User: The target is a fungal NECAP PHear domain-containing protein.

Target sequence: MMNAVADDEFESVLWIARECYVYRLPPRTSSAGYKAAEWGDMEAFLWKGRLRILERGSENDPTNSTKCFIRLEDADTGELFANCPYTLDGKSVEPVLDSSRYYVIRVEDATTGQRAFLGMGFPERSDSFDFNVALQDWTKFSFTEFFIFSFCS

Starting minibinder: PRLSDEELRAEDRRQVDAAVAEYRRTGGSEAAAAALRSIFFQLLQNPVNDPVLYRYARELDKLR

The predicted pose of the binder on its target:
Amino acid sequence: MMNAVADDEFESVLWIARECYVYRLPPRTSSAGYKAAEWGDMEAFLWKGRLRILERGSENDPTNSTKCFIRLEDADTGELFANCPYTLDGKSVEPVLDSSRYYVIRVEDATTGQRAFLGMGFPERSDSFDFNVALQDWTKFSFTEFFIFSFCS
Amino acid sequence: PRLSDEELRAEDRRQVDAAVAEYRRTGGSEAAAAALRSIFFQLLQNPVNDPVLYRYARELDKLR
């Protein structure tokens, strides 16, 4: 049975990577950007699991805007390891300077609001390409919905 | 008064051990899982905690 307020939120999976690697970052030494070469041995990752890109929205939102999340999850159970609320300001996901397969992501603990920056990488370039396409597609969809809403309002 | 690095790591280890025990006791309740995540975020804030962080990242993967 449905309570319209309790059930007015929806969630869609935009993309899944079956495997991604998470790294501890050294202290930042430059505002010029990140280099994955500075993270040490890539085989010494902090965590390995799956990555899902999710879209969440509310049926009661007159703008029809949504929010995008990048979830790092246990590959077997789906239990959340870390969540990255995606933002368009370039501060939540930043590609590194020296590779097409690695990023720095800003994760946030929903319970405490604490944030952290982690290195994240994919085993294949094609995974990285698809990751970017999925985020870009969400961005284009959000812009299109905003434009239609603004134009019709 | 500040705690030494050794005392901070010991306290963090005790907090992790307690949270893991509660997770096991509850069969992985959402509250216990959230508490573990919050502790890992705390460990991420200070590099002095990296030995504890890496050890329990591996052990928590085994909790299913």
């Amino acid at each position: 049975m449905m309570n319209a307020v309790a059930d007015d939120e929806f969630e869609s999976v935009l993309w899944i990577a079956r495997e991604c690697y998470v790294y501890r970052l050294p202290p930042r030494t430059s505002s010029a950007g990140y280099k994955a070469a500075e993270w040490g041995d890539m085989e010494a990752f902090l965590w390995k699991g799956r990555l899902r890109i999710l879209e969440r929205g509310s049926e009661n939102d007159p703008t029809n805007s949504t929010k995008c999340f990048i979830r790092l999850e246990d590959a077997d159970t789906g239990e959340l390891f870390a969540n990255c609320p995606y933002t368009l300001d370039g501060k939540s996901v930043e590609p590194v300077l020296d590779s097409s397969r690695y990023y720095v992501i800003r994760v946030e603990d929903a319970t405490t609001g604490q944030r952290a920056f982690l290195g994240m990488g994919f085993p294949e370039r094609s995974d990285s390409f698809d990751f970017n396409v999925a985020l870009q597609d969400w961005t284009k969809f959000s812009f299109t919905e905003f434009f239609i809403f603004s134009f019709c309002s | 008064p500040r705690l030494s690095d050794e005392e901070l790591r010991a306290e963090d280890r005790r907090q992790v051990d307690a949270a893991v025990a509660e997770y096991r006791r509850t069969g992985g309740s959402e509250a216990a899982a959230a508490a573990l995540r919050s502790i890992f975020f705390q460990l991420l804030q200070n590099p002095v905690n990296d030995p504890v962080l890496y050890r329990y990242a591996r052990e928590l993967d085994k909790l299913r």

All structures and binding effects here are model predictions, so experiments might show something different.

What's Phe41→His in the binder likely to do to binding?

Reply: Likely diminish it greatly. Phe41, on the binder's second helix, lies against the target's Val107, Glu108, Asp109, Gln114, Arg115 and Ala116. With histidine, no reliable bound arrangement emerges, which suggests that this strand surface needs a large nonpolar side chain.

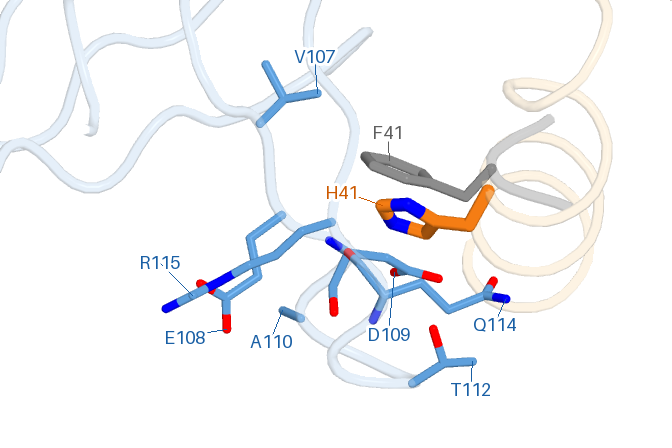
Phe41→His overlaid on the earlier pose, with the old side chain gray, the new one orange and target residues, including Val107, Asp109 and Gln114, blue. Only one of the repeated predictions is pictured each time, with dashes for its possible hydrogen bonds; some don't hold up in repeat predictions, and the text doesn't count them.

User: Explain whether the Ser38→Gln variant gains or loses affinity compared with the running best.

Reply: It loses predicted affinity. Ser38, on helix 2, hydrogen-bonds to the target's Asp109, whereas glutamine rests against target Thr112 instead. The longer side chain probably overshoots a partner that serine's short hydroxyl reaches well.

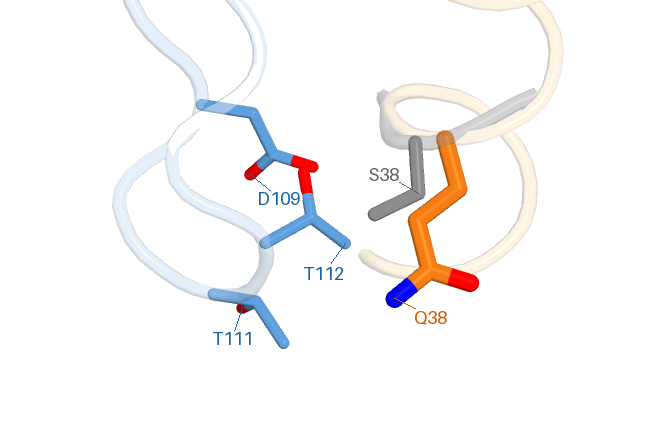
Ser38→Gln beside target Asp109, Thr111 and Thr112.

User: Evaluate Pro47→Ala: better binder, worse binder, or equivalent?

Reply: A far worse binder, by prediction. Pro47 sits in a binder loop and only grazes the target's Arg24, yet the alanine candidate cannot be placed with confidence. So small a contact doesn't explain the loss, though proline's rigidity may help position the neighboring helices.

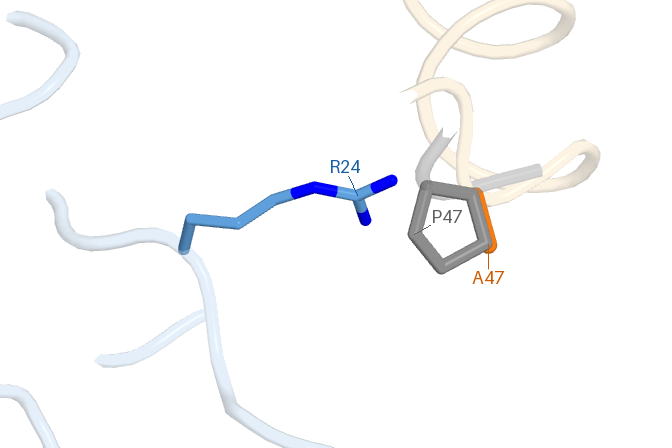
Pro47→Ala overlaid on the earlier pose, near target Arg24.

User: Would the binder bind better or worse after Tyr23→Phe?

Reply: Worse, the model suggests. Tyr23, on helix 1, leans on the target's Glu79 and hydrogen-bonds to it. Phenylalanine keeps the ring but lacks the hydroxyl, and the docking becomes uncertain, so a donor for that carboxylate seems to matter.

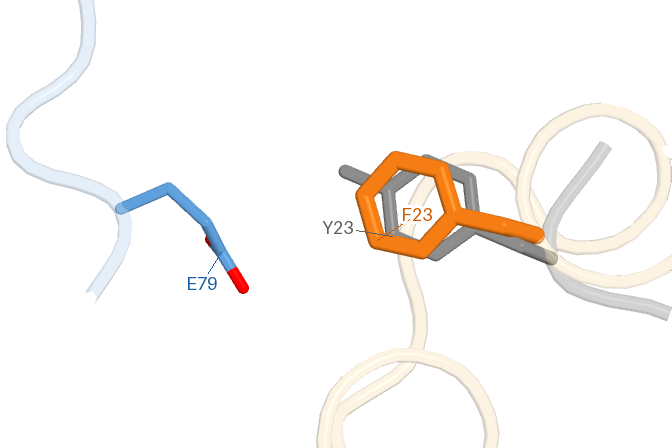
Tyr23→Phe beside target Glu79.

User: If the binder carried Ala34→Lys, would its binding get stronger?

Reply: No, it is expected to weaken instead. Either residue at this helix 2 position merely brushes the target's Thr111, and the binder's Pro47 gains a contact with target Pro27. These contacts leave the decline unexplained.

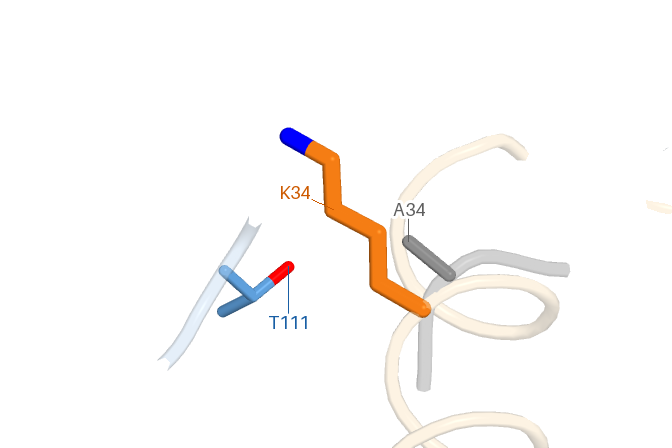
Ala34→Lys near target Thr111.

User: What's Phe41→Asn likely to do to binding?

Reply: Likely diminish it sharply. The ring that spans the target's strands around Val107 and Ala116 gives way to a small polar amide, and the complex is no longer well defined. As with histidine, lost nonpolar coverage is a plausible cause.

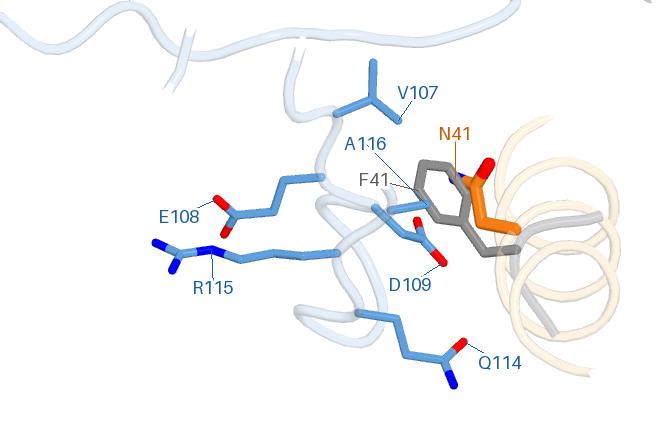
Phe41→Asn overlaid on the earlier pose, with target Val107 to Asp109 and Gln114 to Ala116.

User: Does the Arg37→Val candidate gain or lose affinity against the running best?

Reply: It loses a great deal of computed affinity. Arg37, on helix 2, lies along the target's Leu80, while valine leaves the binder without a convincing placement. A short, branched side chain may fail to reach that loop, and it also suits a helix less well.

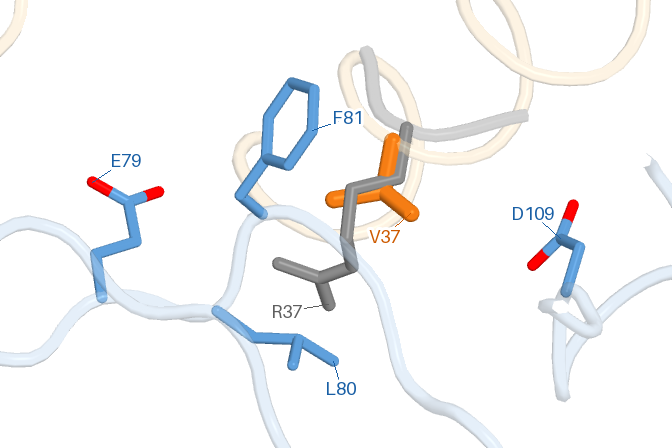
Arg37→Val overlaid on the earlier pose, near target Glu79, Leu80, Phe81 and Asp109.

User: Evaluate Arg64→Gln: better, worse, or equivalent?

Reply: Equivalent in the predictions. Arg64, the binder's last residue, has no lasting contact, whereas glutamine settles against the target's Asp74 and Glu79. Losses elsewhere may offset this: binder Tyr23 stops packing against Glu79, and binder Arg58 loses its hydrogen bond to the backbone of target Phe45. The starting design remains the running best.

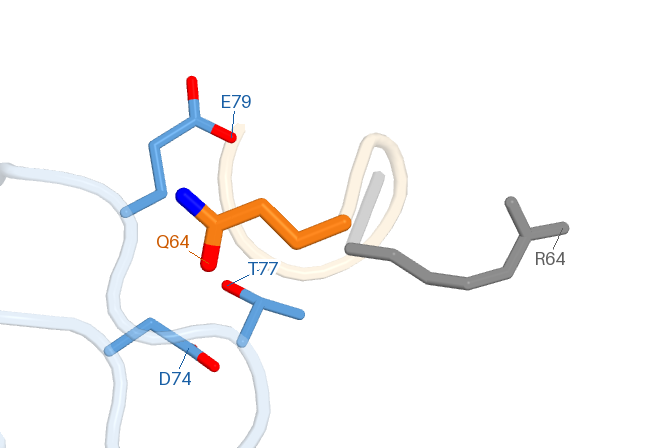
Arg64→Gln beside target Asp74, Thr77 and Glu79.

User: Would binding be better or worse after Leu43→Arg?

Reply: Much worse, as modelled. Leu43, on helix 2, hardly meets the target's Arg24, yet with arginine the binding mode is unresolved. Lost contact is an unlikely explanation; the new charge might repel Arg24 or disturb the binder's own packing.

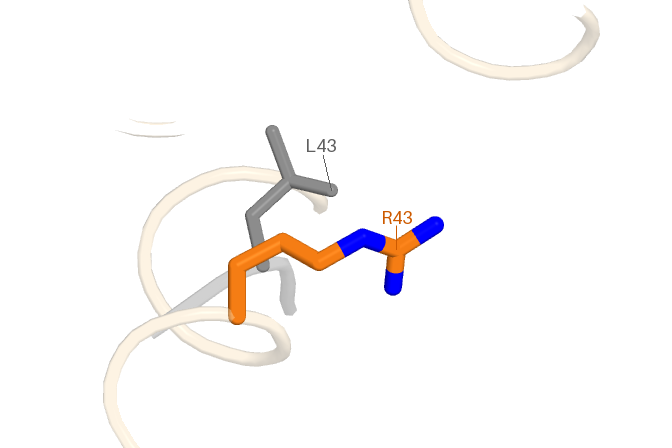
Leu43→Arg, with no target residue close enough to be drawn.

User: If the binder carried Arg37→Tyr, would it bind more strongly?

Reply: No, predicted binding weakens greatly. Arginine's contact with target Leu80 gives way to an uncertain fit. Since both small valine and bulky tyrosine fare badly, the position probably depends on arginine's flexible reach or its charge, near the target's acidic Glu79.

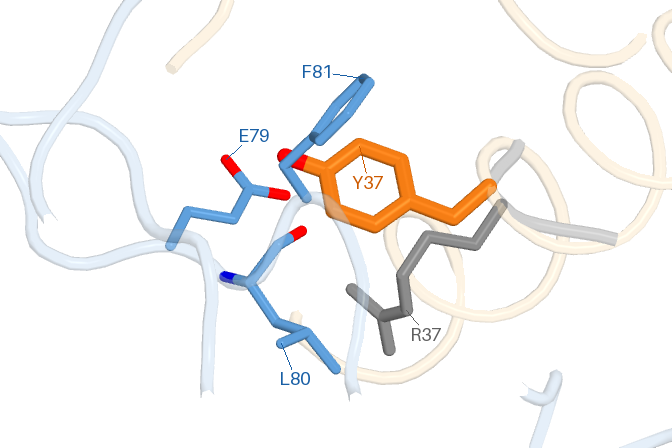
Arg37→Tyr overlaid on the earlier pose, near target Glu79, Leu80 and Phe81.

User: What's Phe41→Arg likely to do?

Reply: Likely diminish binding severely. Although phenylalanine's partners include the target's acidic Glu108 and Asp109, a positive charge here yields no dependable complex. Together with histidine and asparagine, this suggests that the patch rewards hydrophobic packing more than polar pairing.

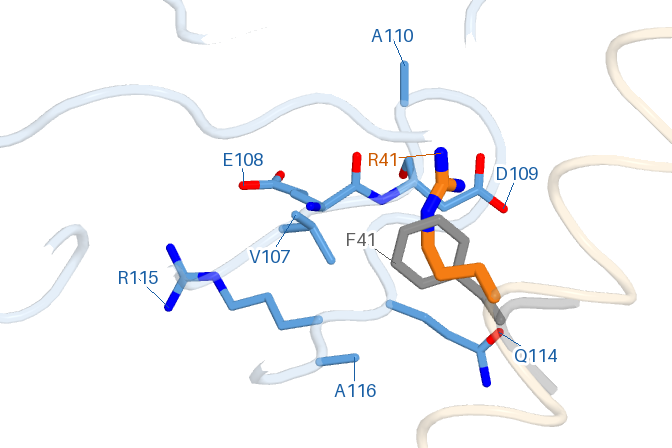
Phe41→Arg overlaid on the earlier pose, among target residues including Glu108, Asp109 and Arg115.

User: Explain whether the Asp61→Leu variant gains or loses affinity.

Reply: It is predicted to lose heavily. Asp61, on helix 3, makes only glancing contact with the target's Trp47, and with leucine the binder's position is in doubt. The contacts don't reveal why, but a nearby aromatic residue is evidently no guarantee that added hydrophobicity helps.

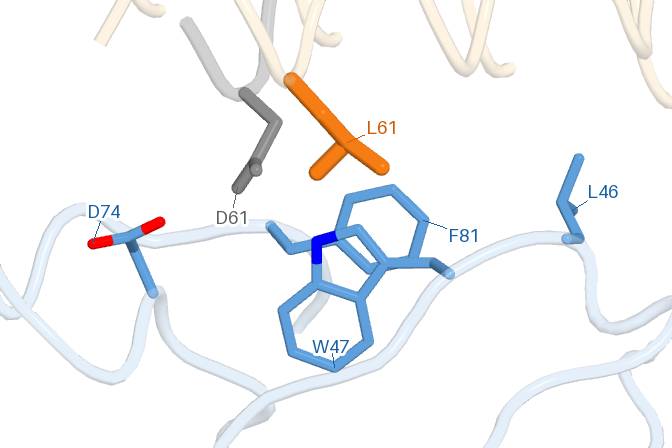
Asp61→Leu near target Leu46, Trp47, Asp74 and Phe81.

User: Evaluate Arg64→His: better binder, worse binder, or equivalent?

Reply: A better binder in the model, and this candidate becomes the running best. Where arginine has no steady partner, histidine nestles against the target's Asp74 and Glu79 and hydrogen-bonds to Glu79, although binder Arg58 loses its bond to the backbone of target Phe45. Glutamine reaches the same acidic pair without a gain, so the added hydrogen bond may make the difference.

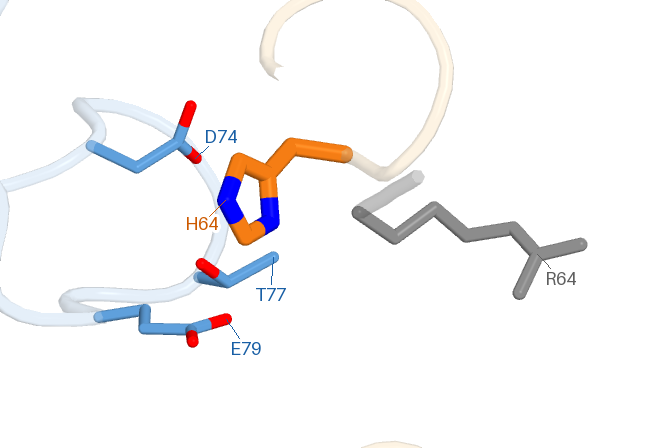
Arg64→His beside target Asp74, Thr77 and Glu79.

User: With His64 in place, would the binder bind better or worse after Ala57→Gln?

Reply: Neither; predicted binding is similar, so alanine stays. Both residues touch the target's Leu46 from helix 3. Binder Arg37 gains a hydrogen bond to the backbone of target Leu80, and binder Gln45 meets target Gln114 and bonds to the backbone of Arg115. Binder Arg58, however, loses its bond to Leu46's backbone, and the changes appear to balance.

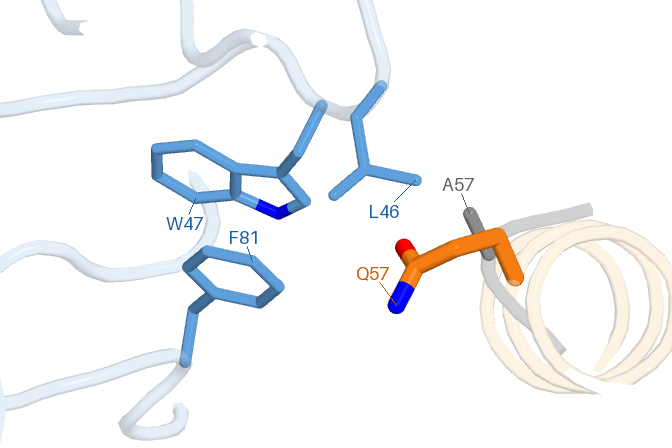
Ala57→Gln beside target Leu46, Trp47 and Phe81.

User: If the running best carried Tyr23→His, would its binding get stronger?

Reply: Yes, it is expected to strengthen, and the replacement is kept alongside His64. Histidine preserves tyrosine's packing and hydrogen bond with target Glu79, a bond phenylalanine cannot make. Binder Ala33 now also meets Glu79, while binder Arg37 bonds to the backbone of target Leu80 and touches Phe81. The smaller ring may let this loop sit closer, outweighing the loss of binder Arg58's bond to the backbone of target Leu46.

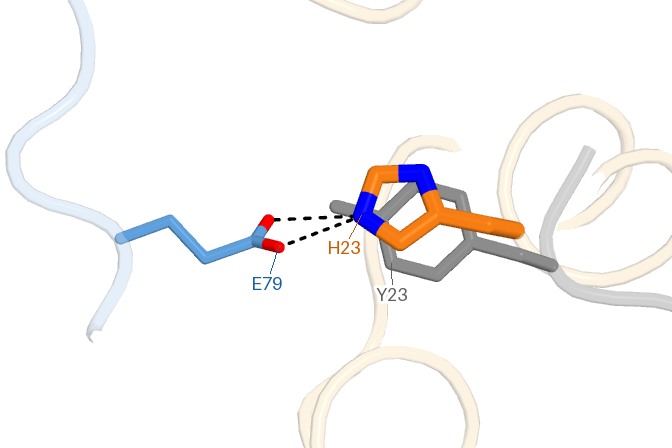
Tyr23→His beside target Glu79.

User: What's Leu44→Glu likely to do to binding?

Reply: Likely diminish it drastically. Leu44, on helix 2, presses against the target's Arg24 and Leu118, and its backbone hydrogen-bonds to Arg24. Glutamate could in principle pair with that arginine, but no trustworthy fit results, perhaps because it puts a charge where nonpolar packing is needed.

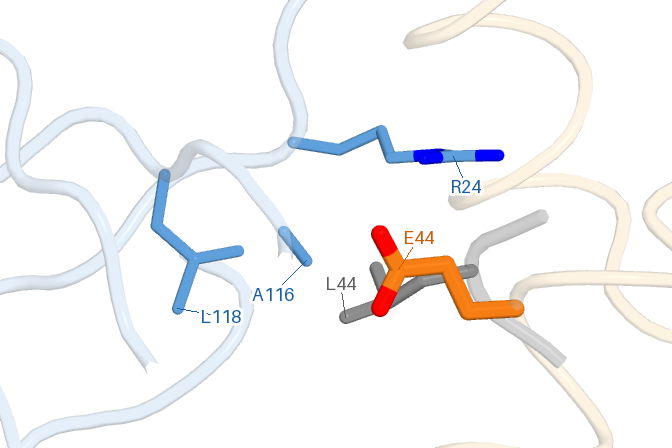
Leu44→Glu overlaid on the earlier pose, near target Arg24, Ala116 and Leu118.

User: Does the Ala57→Met candidate gain or lose affinity compared with the running best?

Reply: It gains predicted affinity and becomes the running best. Alanine reaches only the target's Leu46, while methionine also contacts Trp47 and Phe81. Glutamine adds neither contact, so the benefit probably comes from combining length with a nonpolar character that suits this hydrophobic cluster.

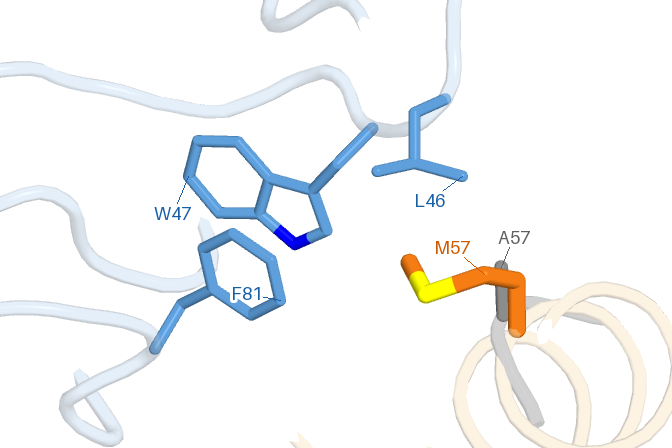
Ala57→Met beside target Leu46, Trp47 and Phe81.

User: Which design is best overall?

Reply: The one carrying Tyr23→His + Ala57→Met + Arg64→His. It is predicted to bind far better than the start, with a confidently modelled interface.

Final sequence: PRLSDEELRAEDRRQVDAAVAEHRRTGGSEAAAAALRSIFFQLLQNPVNDPVLYRYMRELDKLH

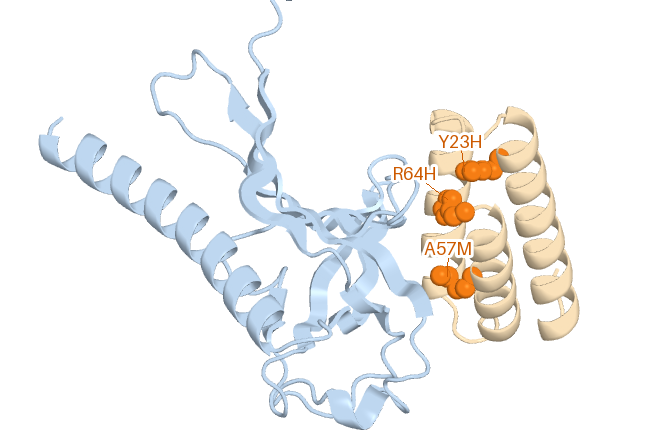
The final complex, with the target pale blue, the binder pale orange and its His23, Met57 and His64 side chains as orange spheres.

User: What does this target want from a binder?

Reply: The predictions favor a nonpolar center. That means phenylalanine at binder position 41 across the target's Val107 and Ala116, leucine at 44 against Arg24 and Leu118, and a long hydrophobic side chain such as methionine at 57, reaching Leu46, Trp47 and Phe81. The binder's Phe40, Leu53, Tyr54 and Leu60 add packing around that cluster, though no replacement tests them.

Around the center, they favor well-sized hydrogen-bond donors facing the target's acids: binder His23 to Glu79, His64 to Asp74 and Glu79, and short Ser38 to Asp109. Binder Arg37 holds target Leu80 and Phe81, and binder Asp50 forms a salt bridge with target Arg24.

In the binder, they disfavor polar or charged replacements at 41 and 44, removing the donor at 23, lengthening 38 to glutamine, and valine or tyrosine at 37. They also favor keeping Ala34, Leu43, Pro47 and Asp61, where the replacements tried lower predicted binding even though the original residues scarcely contact the target.